The starting design is a 69-residue minibinder that lays its first and third helices across the strands of a Streptomyces ribosomal subunit interface protein, with helix 1 also reaching a target helix and loop.

Target, possibly a single domain of the protein: MTSDNSPSAAAVRLRFDGPVDQETLAYARTKIDAVVGRSGLPAITGEVRIVRAAIRHADRPWLATADLHVGGRQVVVLAEESSGREVVDLLQDRLRRQTDKAAHAWHDGHRTEAPPWRGGGQQSA

Starting design: DDDEEIREQILALARFIYEFAKEKGDEKALRELREIAKEYLRKGPPSEEELQRFLRRFRELLWKLLEQQ

Structure prediction before any mutation:
């Protein structure tokens, strides 16, 4: 009952904390489903959390974070922004990139040569 | 780029946790945040794996804070 071989919206749980408006809820569901539901990806499970903090002086009270497993590889991304739409857009962008990298590593068959997308591979020489 | 992006995410997350915990008056969360941040800042340039581990540690603190609502 826990083995889900195909990606589905039910395998990635979306949670909200704080005073999050209905428009942002719907937007987030749509944008996240569009990324994790793409065909050709390994099974994706995990959770996305979108938080609106009641912080009186915060310029960016919105935070979104994802903790997913993509074919057994853990993917963690996060975004912080001033509005619900912006935080969802940024999270989606980062998630798309990281799930693509994880999926490519998975398709390469396995081990160890993890993509440099997380490896501090900045030093461009 | 990716290394720099992870560091940006860590900073954003730590800042968010700080402001959120401060607003709630959660002194325990603030102490935990400070300890993780001290460890993070004391190390020299972290490896990619270390950066990911720190991102996960800060994230776990956030989730603990949120579940205490």
């Amino acid at each position: 009952m826990t083995s889900d071989n195909s990606p589905s919206a039910a395998a990635v749980r979306l949670r909200f904390d704080g005073p999050v408006d209905q428009e942002t809820l719907a937007y987030a569901r749509t944008k996240i489903d569009a990324v994790v539901g793409r065909s050709g990806l390994p099974a994706i499970t995990g959770e996305v959390r979108i938080v609106r903090a009641a912080i009186r002086h915060a310029d960016r009270p919105w935070l979104a974070t994802a903790d997913l497993h993509v074919g057994g590889r853990q993917v963690v991304v996060l975004a912080e922004e001033s509005s619900g739409r912006e935080v969802v857009d940024l999270l989606q962008d980062r998630l798309r990139r990281q799930t693509d990298k994880a999926a490519h590593a998975w398709h390469d068959g396995h081990r160890t040569e993890a993509p440099p997308w997380r490896g501090g591979g900045q030093q461009s020489a | 780029d990716d290394d720099e992006e992870i560091r940006e995410q860590i900073l954003a997350l730590a800042r968010f946790i700080y402001e959120f915990a401060k607003e709630k008056g959660d002194e325990k969360a603030l102490r935990e945040l400070r300890e993780i941040a001290k460890e993070y800042l004391r190390k020299g340039p972290p490896s990619e794996e270390e950066l990911q581990r720190f991102l996960r540690r800060f994230r776990e603190l956030l989730w603990k804070l949120l579940e205490q609502q």

On helix 1, Asp2 and Glu5 pair with basic target residues, Gln9 hydrogen bonds to the backbone of target Leu78, and Phe16 sits in a largely nonpolar patch. Helix 3 presents Leu55, Arg56, Arg59, Trp63 and Leu66 to the strands. All structures and outcomes here come from computation, with nothing measured in an assay. Each round is compared with the parent sequence, the best design up to that point.

Introduced into the starting design, E5R, Q9R and F20Q produce a large loss in predicted binding. Binder Glu5 originally pairs with target Arg94 and Arg97, Gln9 also lies against that Arg94, and Phe20 covers target Ala53 and Ile55. The variant cannot be placed reliably, so repulsion between arginines and loss of nonpolar contact are only plausible explanations.

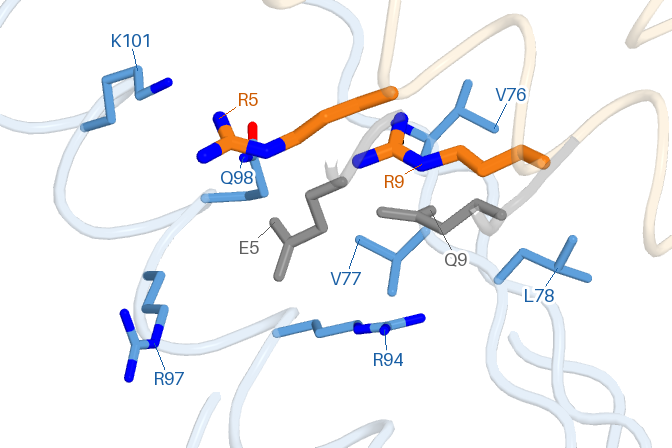
Q9R and E5R near target Leu78, Arg94 and Arg97, with old side chains gray, new ones orange and target residues blue. Each close-up shows one of several predicted models, with close polar atoms joined by dashes; the text follows the consensus of the predictions, so the two can differ.

Following D3V, L55Q and L62S, predicted binding is reduced. In the parent sequence, Asp3 has no stable partner, Leu55 rests on target Val76 and Leu62 grazes target Leu63. Making both leucines polar may weaken the nonpolar face of helix 3, but there is no dependable model of the complex to show it.

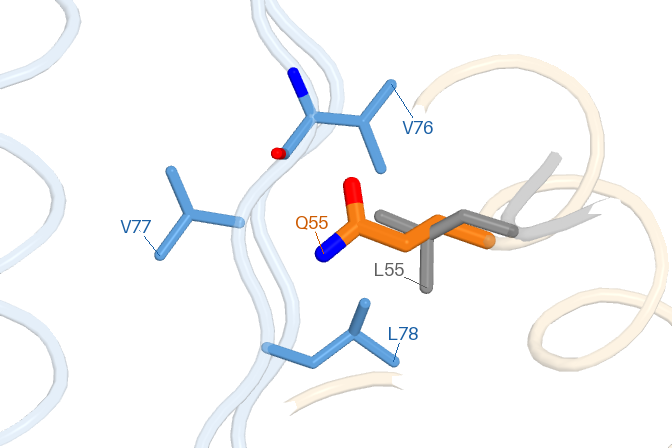
L55Q beside target Val76, Val77 and Leu78.

It would seem that I6V, E8D and E23Q leave predicted affinity about where it was. Binder position 6 stays off the target, position 8 loses a marginal contact with target Arg94, and Gln23 lies on target Ile55 as the glutamate does. The starting design remains the parent sequence.

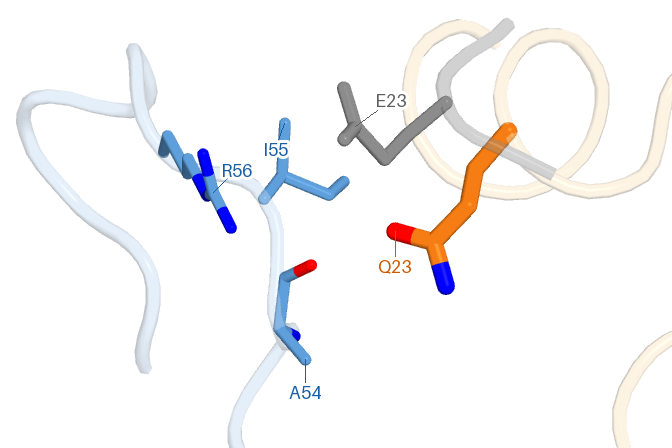
E23Q beside target Ala54, Ile55 and Arg56.

Introduced into the parent sequence, E48T, R56K and R59I produce a large gain in predicted binding. Binder position 56 shifts from target Gln74 to Val76 and takes over the salt bridge to target Asp67 from Arg59, while Ile59 settles on target Thr65. Thr48 has no lasting contact. Elsewhere, binder Trp63 gains a hydrogen bond to target Thr65, and Glu23 one to the backbone of target Arg56. Keeping the charge pair while adding a branched nonpolar side chain may suit these strands, though no substitution is isolated. All three are carried forward.

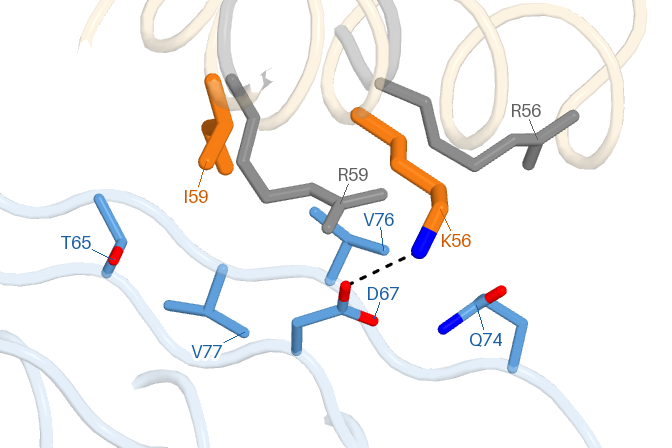
R59I and R56K with target Thr65, Asp67, Gln74 and Val76.

Following T48E and E67D, modelled binding is enhanced. The restored binder Glu48 now forms a salt bridge with target Lys101, and binder Asp67 keeps the glutamate's bridges to target Arg15 and Arg49. Binder Gln52 also gains a hydrogen bond to target Gln98. The added links to the target helix could explain the gain, as could a better fit of the shorter acid. Both substitutions are kept.

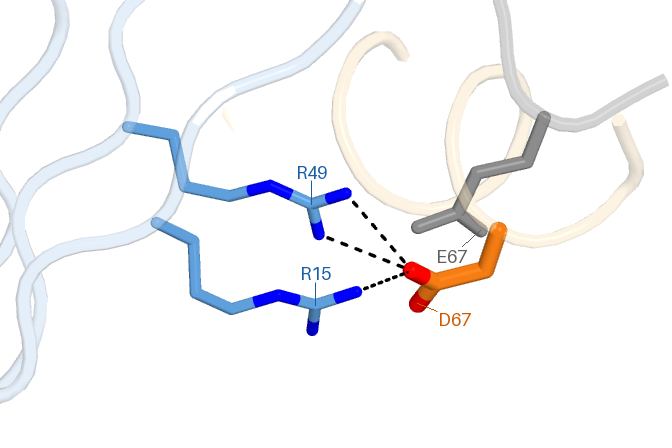
E67D facing target Arg15 and Arg49.

Q52L and K56Y appear to leave computed affinity lower. Binder Leu52 still touches target Val76 but cannot make the glutamine's hydrogen bonds to that residue's backbone and to target Gln98. Tyr56 lies against target Asp67, Gln74 and Val76 without the lysine's salt bridge. Added bulk may be a poor replacement for that charge pair, although this round does not separate the substitutions.

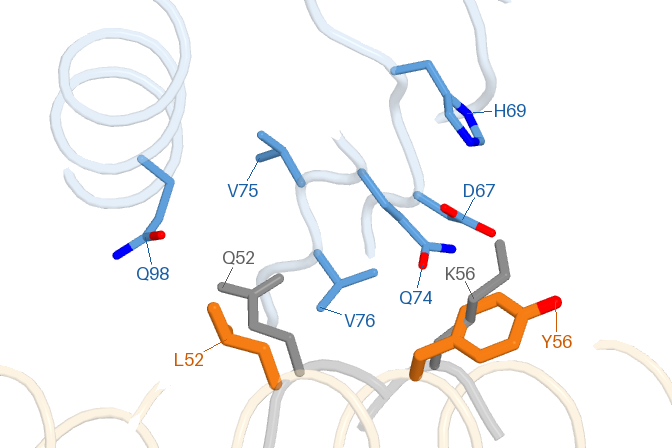
K56Y and Q52L with target Asp67, Gln74, Val76 and Gln98.

Placed in the parent sequence, D1S and E19L produce no net change in predicted binding. The binder's first residue stays free, while Leu19 gains a contact with target Ile55 that Glu19 lacks in this parent. The extra nonpolar contact brings no evident benefit, and neither substitution is retained.

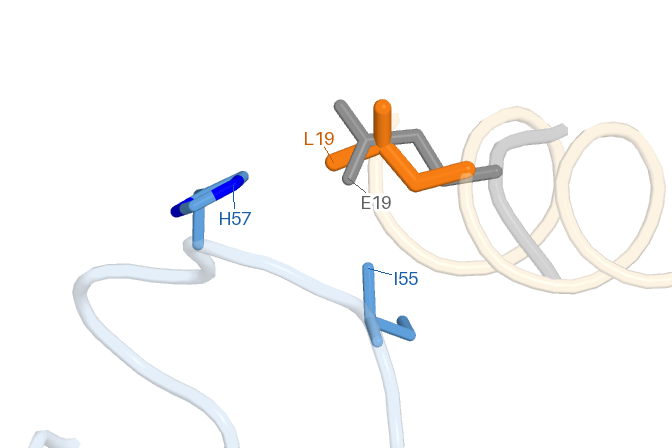
E19L near target Ile55 and His57.

After E48D, L55E and K56A, predicted binding is sharply reduced. Binder Asp48 no longer reaches target Lys101, and Ala56 gives up the bridge to target Asp67 and most of its contact with target Gln74 and Val76. Glu55 puts a charge against target Val76, where leucine offers a nonpolar match. Any of these could contribute to the loss.

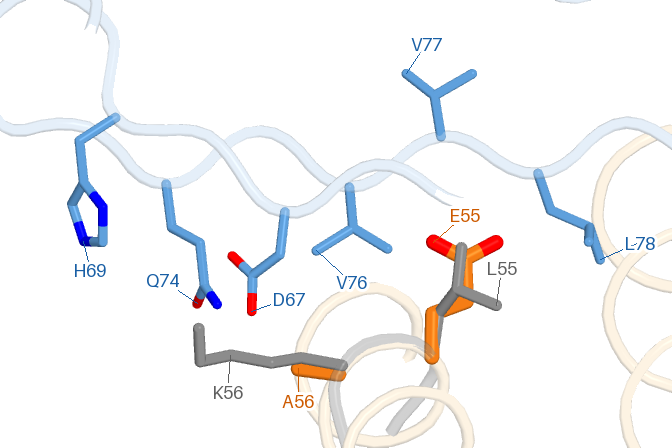
K56A and L55E with target Asp67, Gln74, Val76 and Leu78.

It would seem that E5D and R53A leave modelled affinity essentially unchanged. Binder Asp5 keeps the salt bridge to target Arg94, but loses the packing against it and the bridge to target Arg97. Ala53 sheds only a faint contact with target Gln74. New contacts from binder Leu55 and Ile59 to target Val77 and Val76 may compensate. The parent sequence stands.

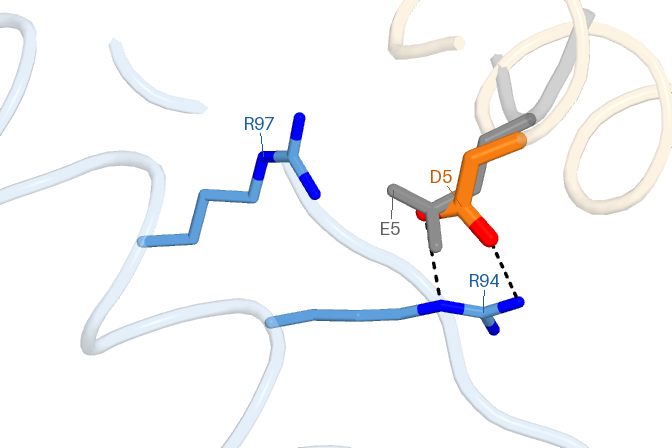
E5D facing target Arg94 and Arg97.

Introduced together, D1S, Q52A and L66P produce a large loss in computed binding. Binder position 1 remains unengaged, Ala52 loses the glutamine's hydrogen bonds, and Pro66 abandons the leucine's contacts with target Asp17, Arg49 and Val51. Proline also lacks the backbone hydrogen a helix uses, so it may distort the end of helix 3.

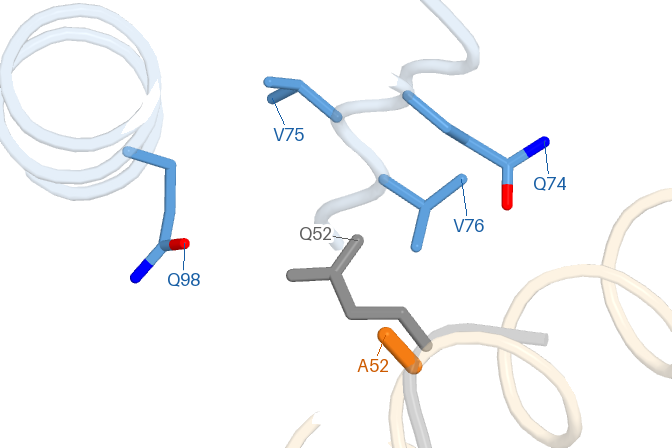
Q52A near target Gln74, Val76 and Gln98.

Following E19L and Q52A, predicted binding is about the same, and neither is adopted. Binder Leu19 again meets target Ile55, while Ala52 only brushes target Val76, without hydrogen bonds to it or to target Gln98. Those bonds look dispensable. Since D1S and Q52A have now each appeared in a neutral round, L66P is the likeliest cause of the previous loss, though it is not tested alone.

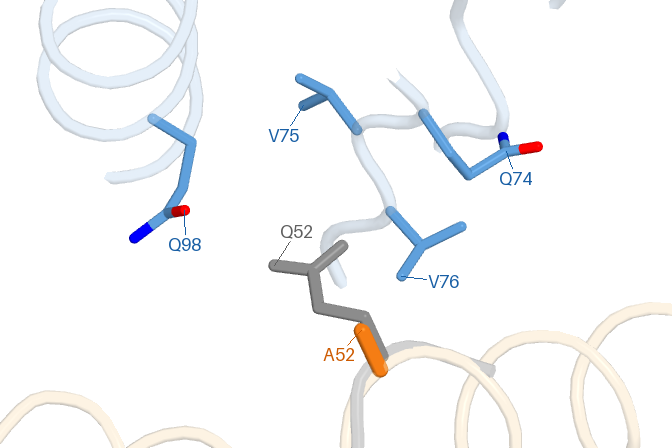
Q52A alongside target Val75, Val76 and Gln98.

D1N, F16R and R53S seem to leave expected affinity lower. Binder Phe16 lies on target Ala53 and Leu63, whereas Arg16 instead bonds to the backbone of target Arg60 and pairs with target Glu80. Contacts at binder positions 1 and 53 hardly change. This suggests that the new polar links do not repay the loss of an aromatic ring on a nonpolar patch.

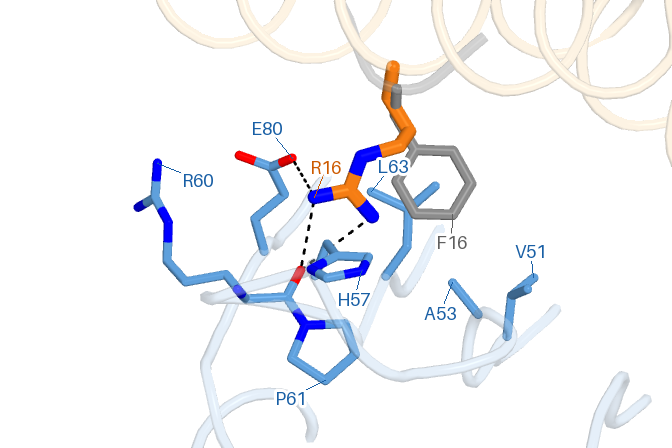
F16R among target Ala53, Arg60, Leu63 and Glu80.

Introduced into the parent sequence, E5D, L13A and L62F produce a gain in predicted binding. Binder Phe62 rests on target Val51 and Leu63, where the leucine only skims the surface. Ala13 largely withdraws from target Leu78, Asp5 keeps both arginine salt bridges, and binder Phe16 adds contacts with target Pro61 and Glu80. E5D has already appeared in a neutral round, so the larger ring and smaller alanine may be helping the helices seat together, but their shares are unknown. All three are carried forward.

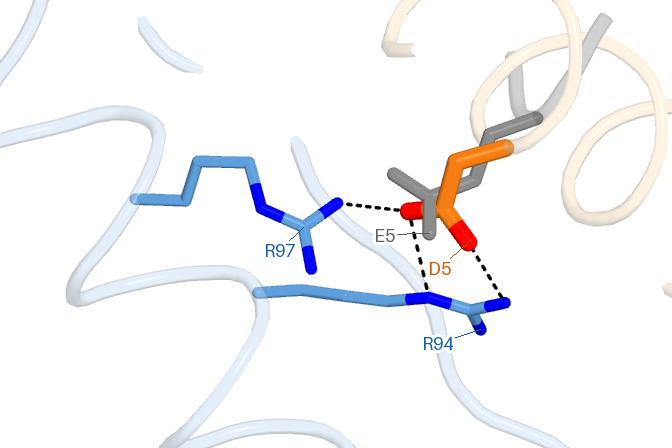
E5D beside target Arg94 and Arg97.

With E23A and G44R, modelled binding is essentially unaltered. Binder position 23 loses only glancing contacts with target Ala54 and Arg56, and loop position 44 engages nothing on the target before or after. Both look peripheral, and neither substitution is kept.

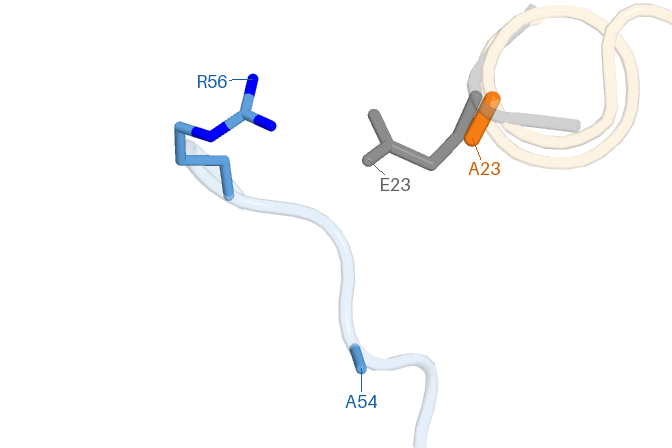
E23A near target Ala54 and Arg56.

It would seem that D1S, Q52A and E60D leave predicted affinity where it was. Binder Ser1 has no partner, and Ala52 again drops the hydrogen bond to target Gln98. Asp60 stays close to target Asp67, as Glu60 does, so any repulsion between the acids probably persists. The parent sequence is unchanged.

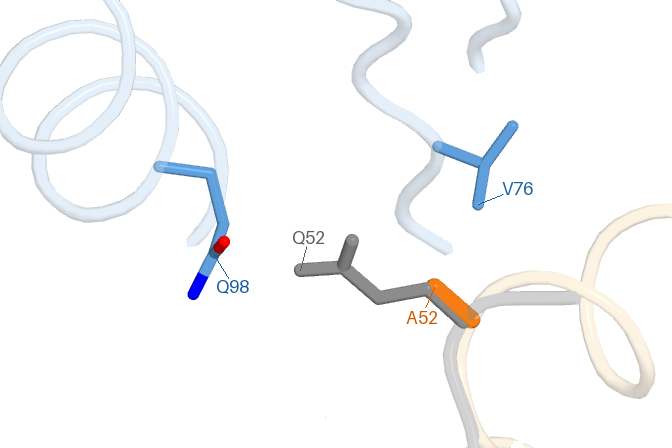
Q52A with target Val76 and Gln98.

Made in the parent sequence, L66R and D67F produce a loss in computed binding. Binder Arg66 pairs with target Asp17 but gives up the leucine's contacts with target Arg49 and Val51. Phe67 lies on target Asp17 and Arg49 in place of salt bridges to target Arg15 and Arg49. A nonpolar residue followed by an acid seems the better match for this mixed surface.

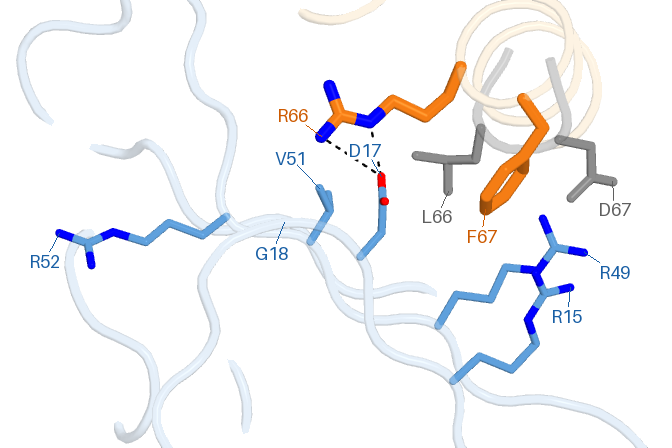
L66R and D67F with target Arg15, Asp17, Arg49 and Val51.

Following E48L, I59E and F62Q, predicted binding is greatly reduced. Binder Leu48 touches target Lys101 but cannot pair with its charge. Glu59 stays on target Thr65 while bringing a negative charge near target Asp67, and Gln62 loses target Val51 while gaining a hydrogen bond to target Glu80. A lost salt bridge, repulsion and a more polar helix face may all contribute.

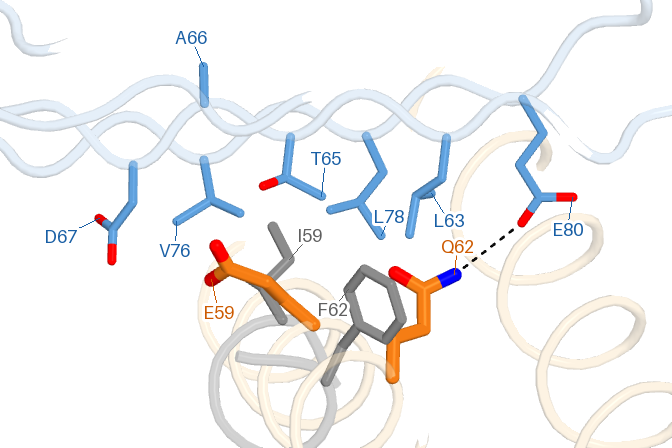
I59E and F62Q with target Leu63, Thr65, Asp67 and Glu80.

The best design overall carries E5D, L13A, R56K, R59I, L62F and E67D, with position 48 back at glutamate. Its interface is modelled with confidence, and it is predicted to bind far better than the starting design.

Final design: DDDEDIREQILAAARFIYEFAKEKGDEKALRELREIAKEYLRKGPPSEEELQRFLKRFIELFWKLLDQQ

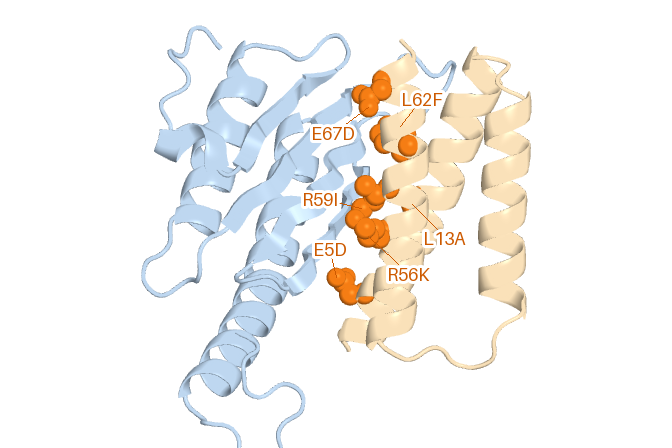
The final complex, with the target pale blue, the binder pale orange and side chains that differ from the start as orange spheres.

Against this target, the predictions favor a nonpolar face on the strands, bordered by complementary charges. Because the substitutions come in groups, preferences at single positions are inferences. The face uses aromatic rings at binder positions 16 and 62 around target Leu63, Leu55 on target Val76 and Leu78, Ile59 on target Thr65, and Leu66 on target Val51. Binder Trp63 also lies across the strands, though it is never varied. At the border, the favored designs have acids at binder positions 2, 5 and 48 for target Arg94, Arg97 and Lys101, an acid at binder 67 for target Arg15 and Arg49, and Lys56 for target Asp67. They also keep Gln9 against the backbone of target Leu78. Either acid serves at binder position 5, while position 48 appears to need glutamate's reach.

Binder positions 1, 19, 23, 44 and 53 appear tolerant, and position 52 accepts alanine. The predictions disfavor arginines facing the target's basic helix, charged or polar residues on the nonpolar face, removal of the salt bridges from helix 3, and proline within that helix.